# Designing a helical minibinder against a bacterial YHS domain-containing protein

This site on a bacterial YHS domain-containing protein poses a problem of mixed chemistry. Aromatic and small aliphatic side chains lie among hydroxyls, amides and charges, so a binder has to cover nonpolar surface without stranding polar groups. All structures here are models, and every outcome reflects a computed assessment of the interface, not a measured affinity.

Target sequence: MELRFYTENGVAIRGTDPVAYFQQSQPVPGKSEYTYEWMNATWQFASAENRDSFAKNPEKYAPQYGGFCAWAVSRGYTASTQPDAWKIVDGKLYLNYNRQVQKSWEKDIPGNITKANRNWPGVLNKG

Starting binder, 64 residues: MSDEEIVELIDRAVYLLMKISDPLIKHAKENGNYELARKVKEAANKGIEFLFELEDEYEEMAAQ

The binder meets the site with two helices. Each round mutates the working design, the best so far, and is compared with it. Mutated residues always belong to the binder.

## Round 1: M18->E and D22->N

The M18->E and D22->N substitutions are predicted to reduce affinity sharply, and no reliable binding pose emerges. In the first helix, M18 packs against target W71, A79, Y97 and V101, while D22 hydrogen-bonds to target S80 and Y97. Burying a carboxylate in methionine's nonpolar surroundings is probably costly, though the two mutations cannot be separated.

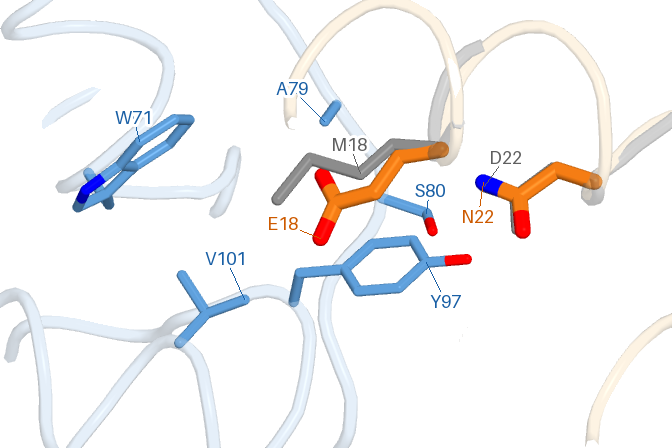
M18->E and D22->N, laid onto the earlier design's pose near target W71, A79, S80, Y97 and V101, with old side chains gray, new ones orange and target residues blue. These views use one predicted model apiece and draw its polar contacts as dashes; only those that persist from model to model count as bonds in the text.

## Round 2: M18->W and I48->A

M18->W with I48->A is a large predicted loss for binding, again without a dependable pose. Tryptophan may be too bulky for the space methionine fills, while alanine shortens the second-helix side chain that rests on target Y97. Either could be responsible.

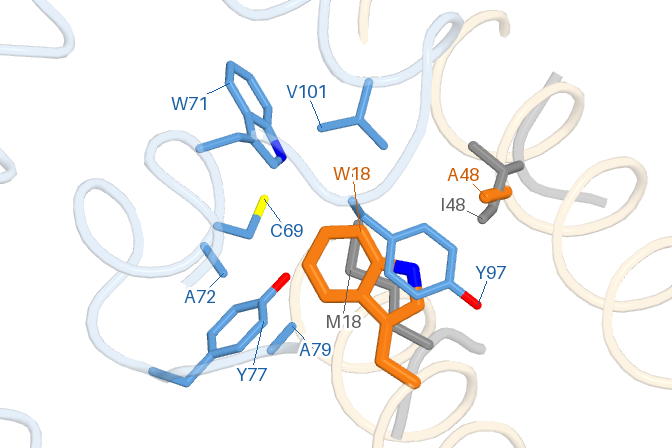
M18->W and I48->A near target W71, A79, Y97 and V101.

## Round 3: Y15->L and M18->E

Against this target, Y15->L with M18->E is computed to be strongly unfavorable. Y15 originally lies against target Y77, but the variant's placement is too uncertain to show what leucine does. Glutamate at 18 is the recurring suspect.

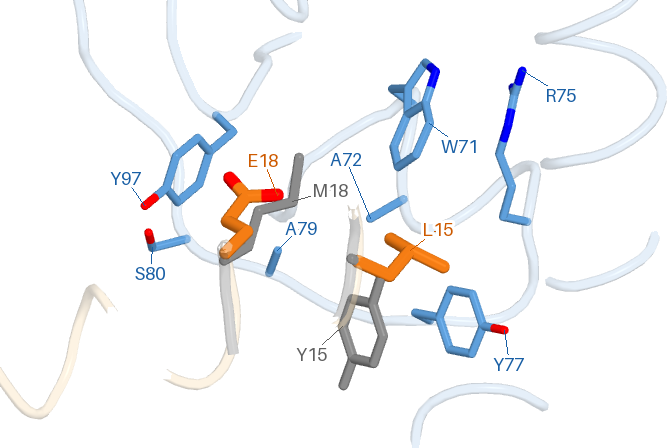
Y15->L and M18->E, laid onto the earlier design's pose near target W71, Y77, A79 and Y97.

## Round 4: K19->R

The K19->R substitution is predicted to be neutral for affinity. Neither first-helix side chain holds a steady target contact. Elsewhere, binder S21 gains a hydrogen bond to target Y97, D22 gains one to the target S80 backbone, and binder E59 pairs with target K107, all without evident benefit. The mutation is not kept.

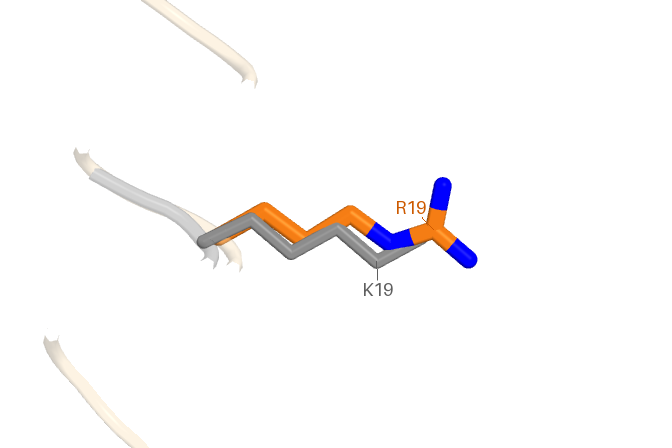
K19->R, with no target residue close enough to draw.

## Round 5: E49->K and D56->G

E49->K with D56->G is binding-neutral in the model. Lysine packs on target Q100 as glutamate did, suggesting that this contact is indifferent to charge. Glycine gives up the second helix's salt bridge to target K107, which therefore seems dispensable. Neither mutation is kept.

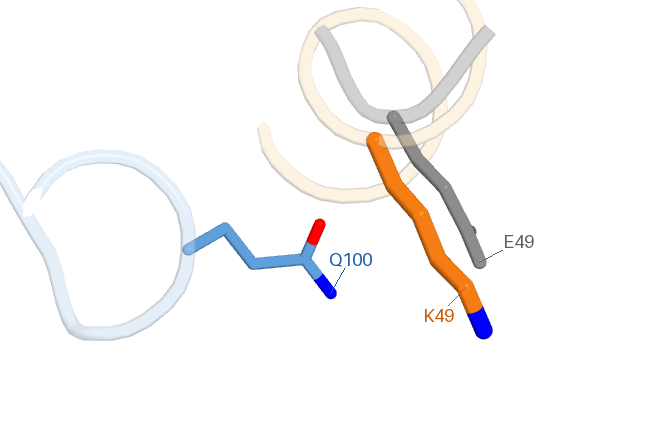
E49->K beside target Q100.

## Round 6: D22->P and E49->L

D22->P with E49->L has essentially no predicted effect. Proline only grazes target S80 and Y97, leucine makes little contact with target Q100, and binder N45 loses its hydrogen bond to target N98. The contacts do not explain why these losses are tolerated. The starting sequence remains the working design.

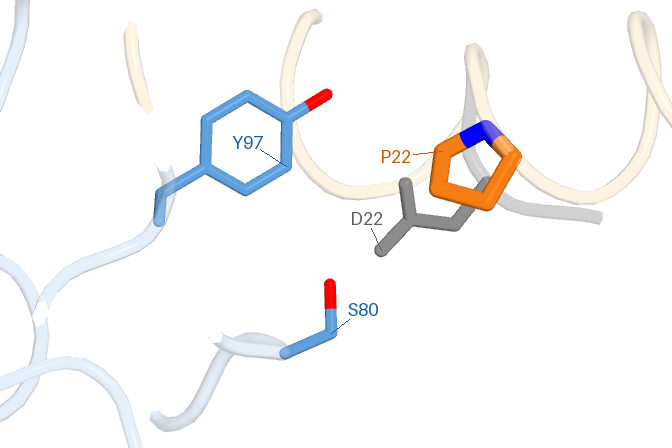
D22->P beside target S80 and Y97.

## Round 7: K41->Q

The K41->Q substitution is predicted to enhance affinity and enters the working design. Lysine at this second-helix position has no steady partner, whereas glutamine hydrogen-bonds to target Y97, plausibly because its neutral amide suits the tyrosine hydroxyl.

Binder D22 now packs on target S80 and bonds to its backbone, and binder S21 bonds to Y97. Those two bonds also appear in round 4 without benefit, which points toward glutamine's own contact as the more useful addition.

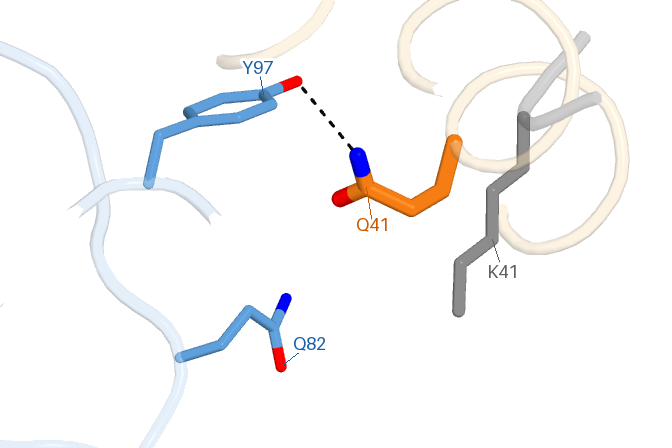
K41->Q near target Q82 and Y97.

## Round 8: V14->I and M18->E

V14->I with M18->E is a severe computed loss for binding, with no trustworthy pose. V14 packs on target W71 from the first helix, and isoleucine adds just one carbon. All three pairings containing M18->E fare alike, implicating the charge at 18 and leaving isoleucine's effect unknown.

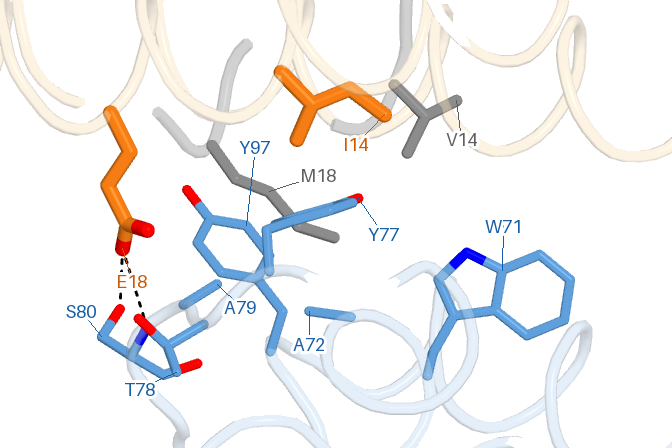
V14->I and M18->E near target W71, A72, Y77, A79 and Y97.

## Round 9: D22->E

D22->E is predicted to be unfavorable for this interface. Glutamate keeps both hydrogen bonds to target S80 but loses aspartate's packing against it, and binder K29 loses a salt bridge to target E8. Since proline is tolerated in round 6, albeit in an earlier design, the likelier problem is accommodating a longer side chain.

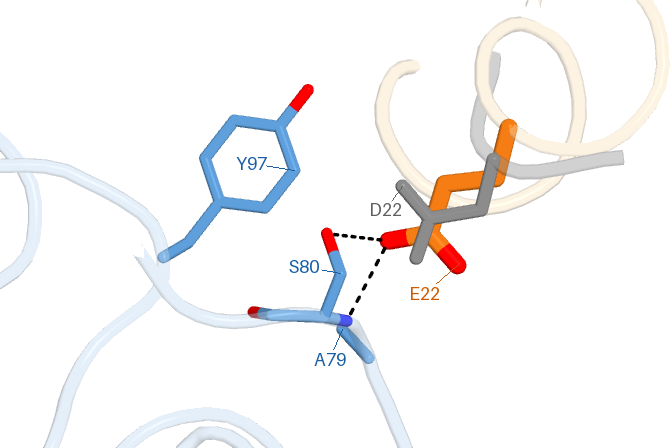
D22->E near target A79, S80 and Y97.

## Round 10: Y15->I and L16->T

The Y15->I and L16->T substitutions are predicted to enhance affinity, and both join Q41 in the working design. Where tyrosine packs only on target Y77, isoleucine reaches W71, A72 and Y77. Binder I48 also gains contact with target V101. A compact, branched side chain may let the helices settle closer. Position 16 has no steady target contact before or after, but a contribution from threonine cannot be excluded.

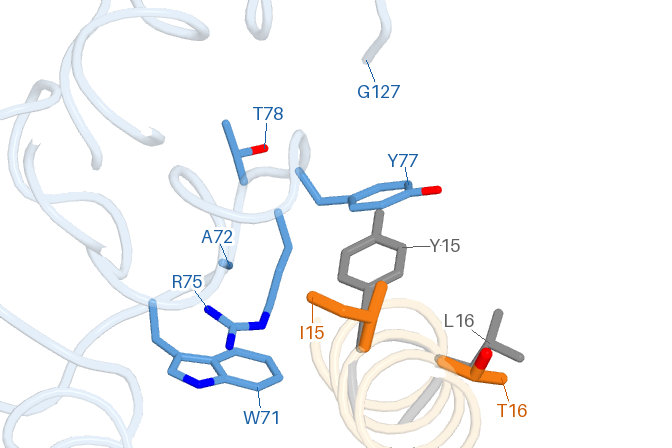
Y15->I and L16->T near target W71, A72, R75 and Y77.

## Round 11: R12->H and N45->M

R12->H with N45->M is a large modelled loss for binding. In the first helix, R12 has no steady partner and histidine merely brushes target Y77. In the second, methionine cannot reproduce asparagine's hydrogen bond to target N98. The Q41 bond to target Y97, D22 packing on S80 and the K29 bridge to E8 also disappear. Losing the N98 bond is tolerated in round 6, so this wider disturbance may matter more.

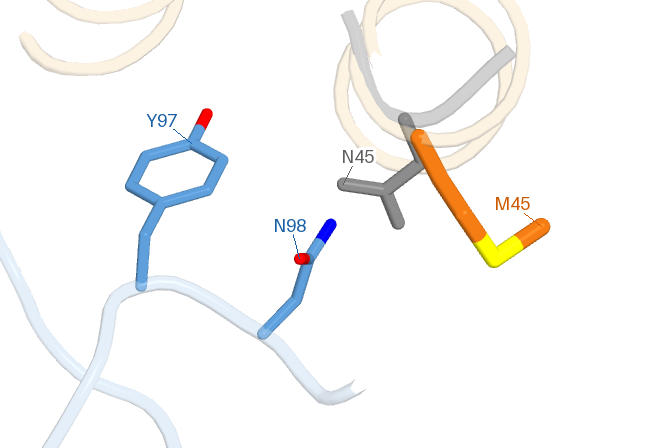
N45->M near target Y97 and N98.

## Round 12: V14->Y and F52->Q

V14->Y with F52->Q is computed to be unfavorable. F52, in the second helix, packs on target W71, Q100, V101 and S104. Glutamine retains Q100 and hydrogen-bonds to its backbone and to S104, but leaves W71 and V101. Tyrosine keeps valine's W71 contact and also bonds to S104, while binder E55 pairs with target K107. These polar gains apparently cannot replace the lost aromatic packing, though tyrosine's bulk could also hurt.

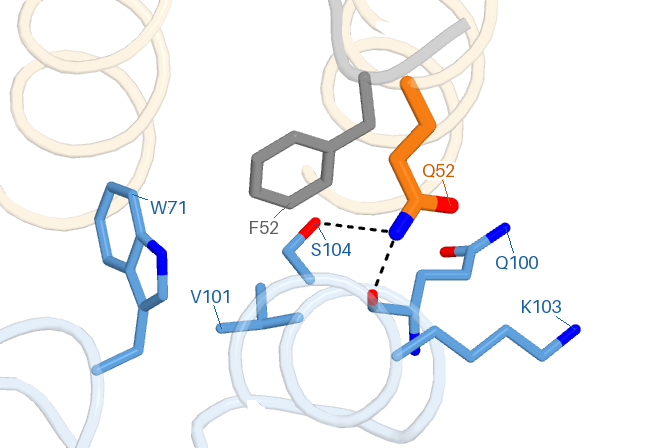
F52->Q near target W71, Q100, V101 and S104.

## Round 13: Q41->Y and E49->N

The Q41->Y and E49->N substitutions are predicted to reduce affinity. Tyrosine trades the hydrogen bond to target Y97 for packing on target Q82, and binder I48 loses target V101. Asparagine still packs on target Q100, making position 41 the likelier cause.

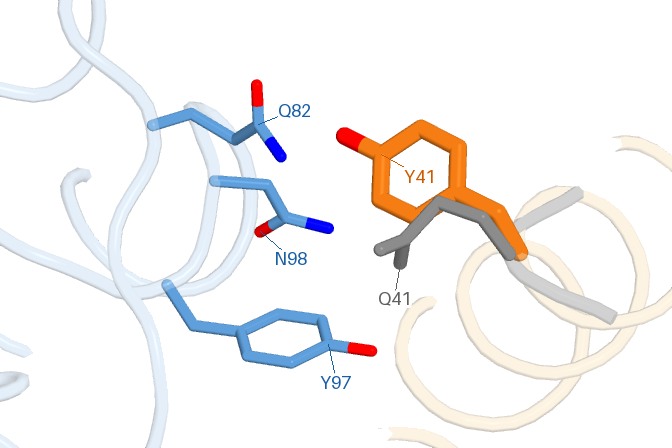
Q41->Y near target Q82, Y97 and N98.

## Round 14: I15->W

I15->W is a predicted loss for binding. Tryptophan touches target W71 and Y77 but misses A72, as tyrosine does. This single mutation supports the inference that a compact side chain fits here better than a large ring.

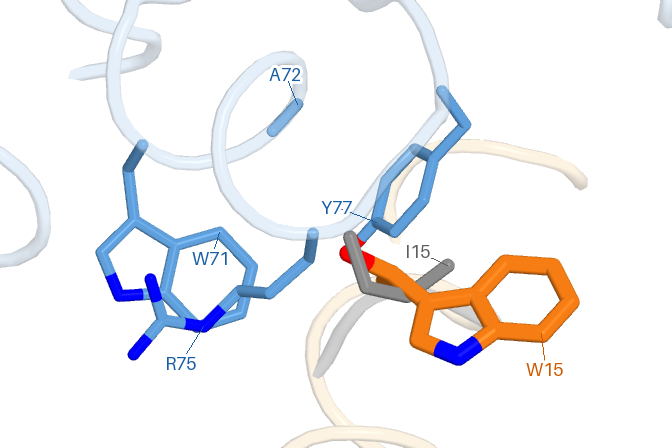
I15->W near target W71, A72, R75 and Y77.

## Round 15: Q41->G and E55->I

Q41->G with E55->I is unfavorable in the model. Glycine removes the bond to target Y97 and may weaken the second helix. Further along that helix, isoleucine gives up glutamate's marginal contact with target S104. Binder I48 again loses target V101. The result fits a role for Q41 without isolating it.

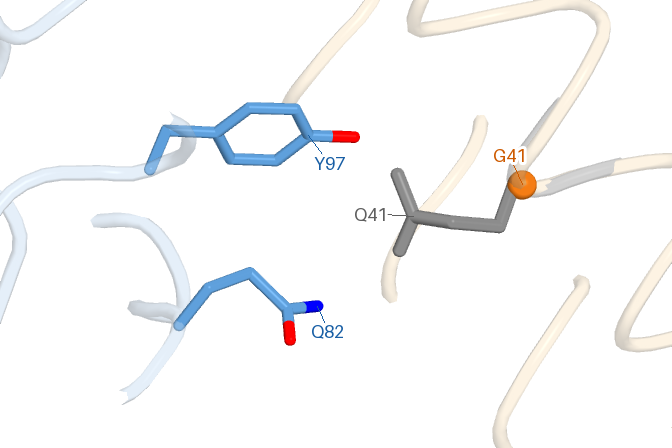
Q41->G near target Q82 and Y97.

## Round 16: K19->R and N45->D

The K19->R and N45->D substitutions are predicted to leave affinity about unchanged. K19 now packs on target Y77, and arginine does likewise. Aspartate preserves asparagine's shape and its hydrogen bond to target N98, which may explain the tolerance. Neither is kept.

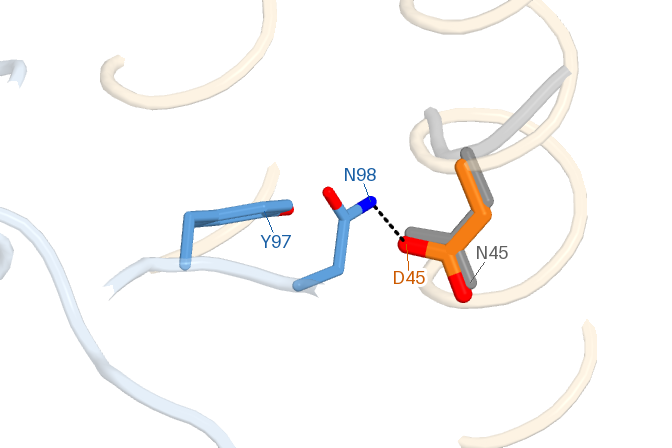
N45->D near target Y97 and N98.

## The resulting design

The best design comes from round 10 and carries Y15->I, L16->T and K41->Q. Its interface is confidently modelled, and it is predicted to bind far better than the start.

Final sequence: MSDEEIVELIDRAVITLMKISDPLIKHAKENGNYELARKVQEAANKGIEFLFELEDEYEEMAAQ

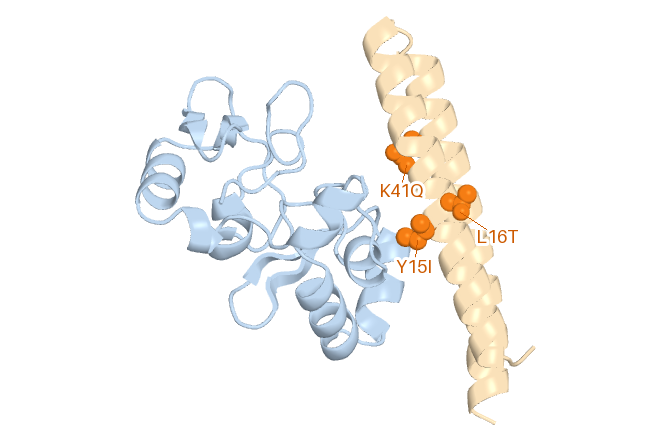
The whole final complex, with the target pale blue, the binder pale orange and side chains that differ from the start as orange spheres.

## What this target asks of a binder

The predictions favor a nonpolar core over target W71, A72, Y77, A79, Y97 and V101. The binder supplies it with flexible methionine at 18, compact isoleucine at 15, aromatic phenylalanine at 52, and the aliphatic V14 and I48. Of these, only position 15 is tested alone.

Around that core, they favor glutamine at 41 for target Y97, aspartate over glutamate at 22 for S80, and asparagine or aspartate at 45 for N98. Binder D11 packs on target W71 and pairs with R75, but is untested. Positions 19, 49 and 56 appear more permissive.

The models argue against charge at 18 and large rings at 15 and, less certainly, against tryptophan at 18, methionine at 45 and trading core packing for extra hydrogen bonds.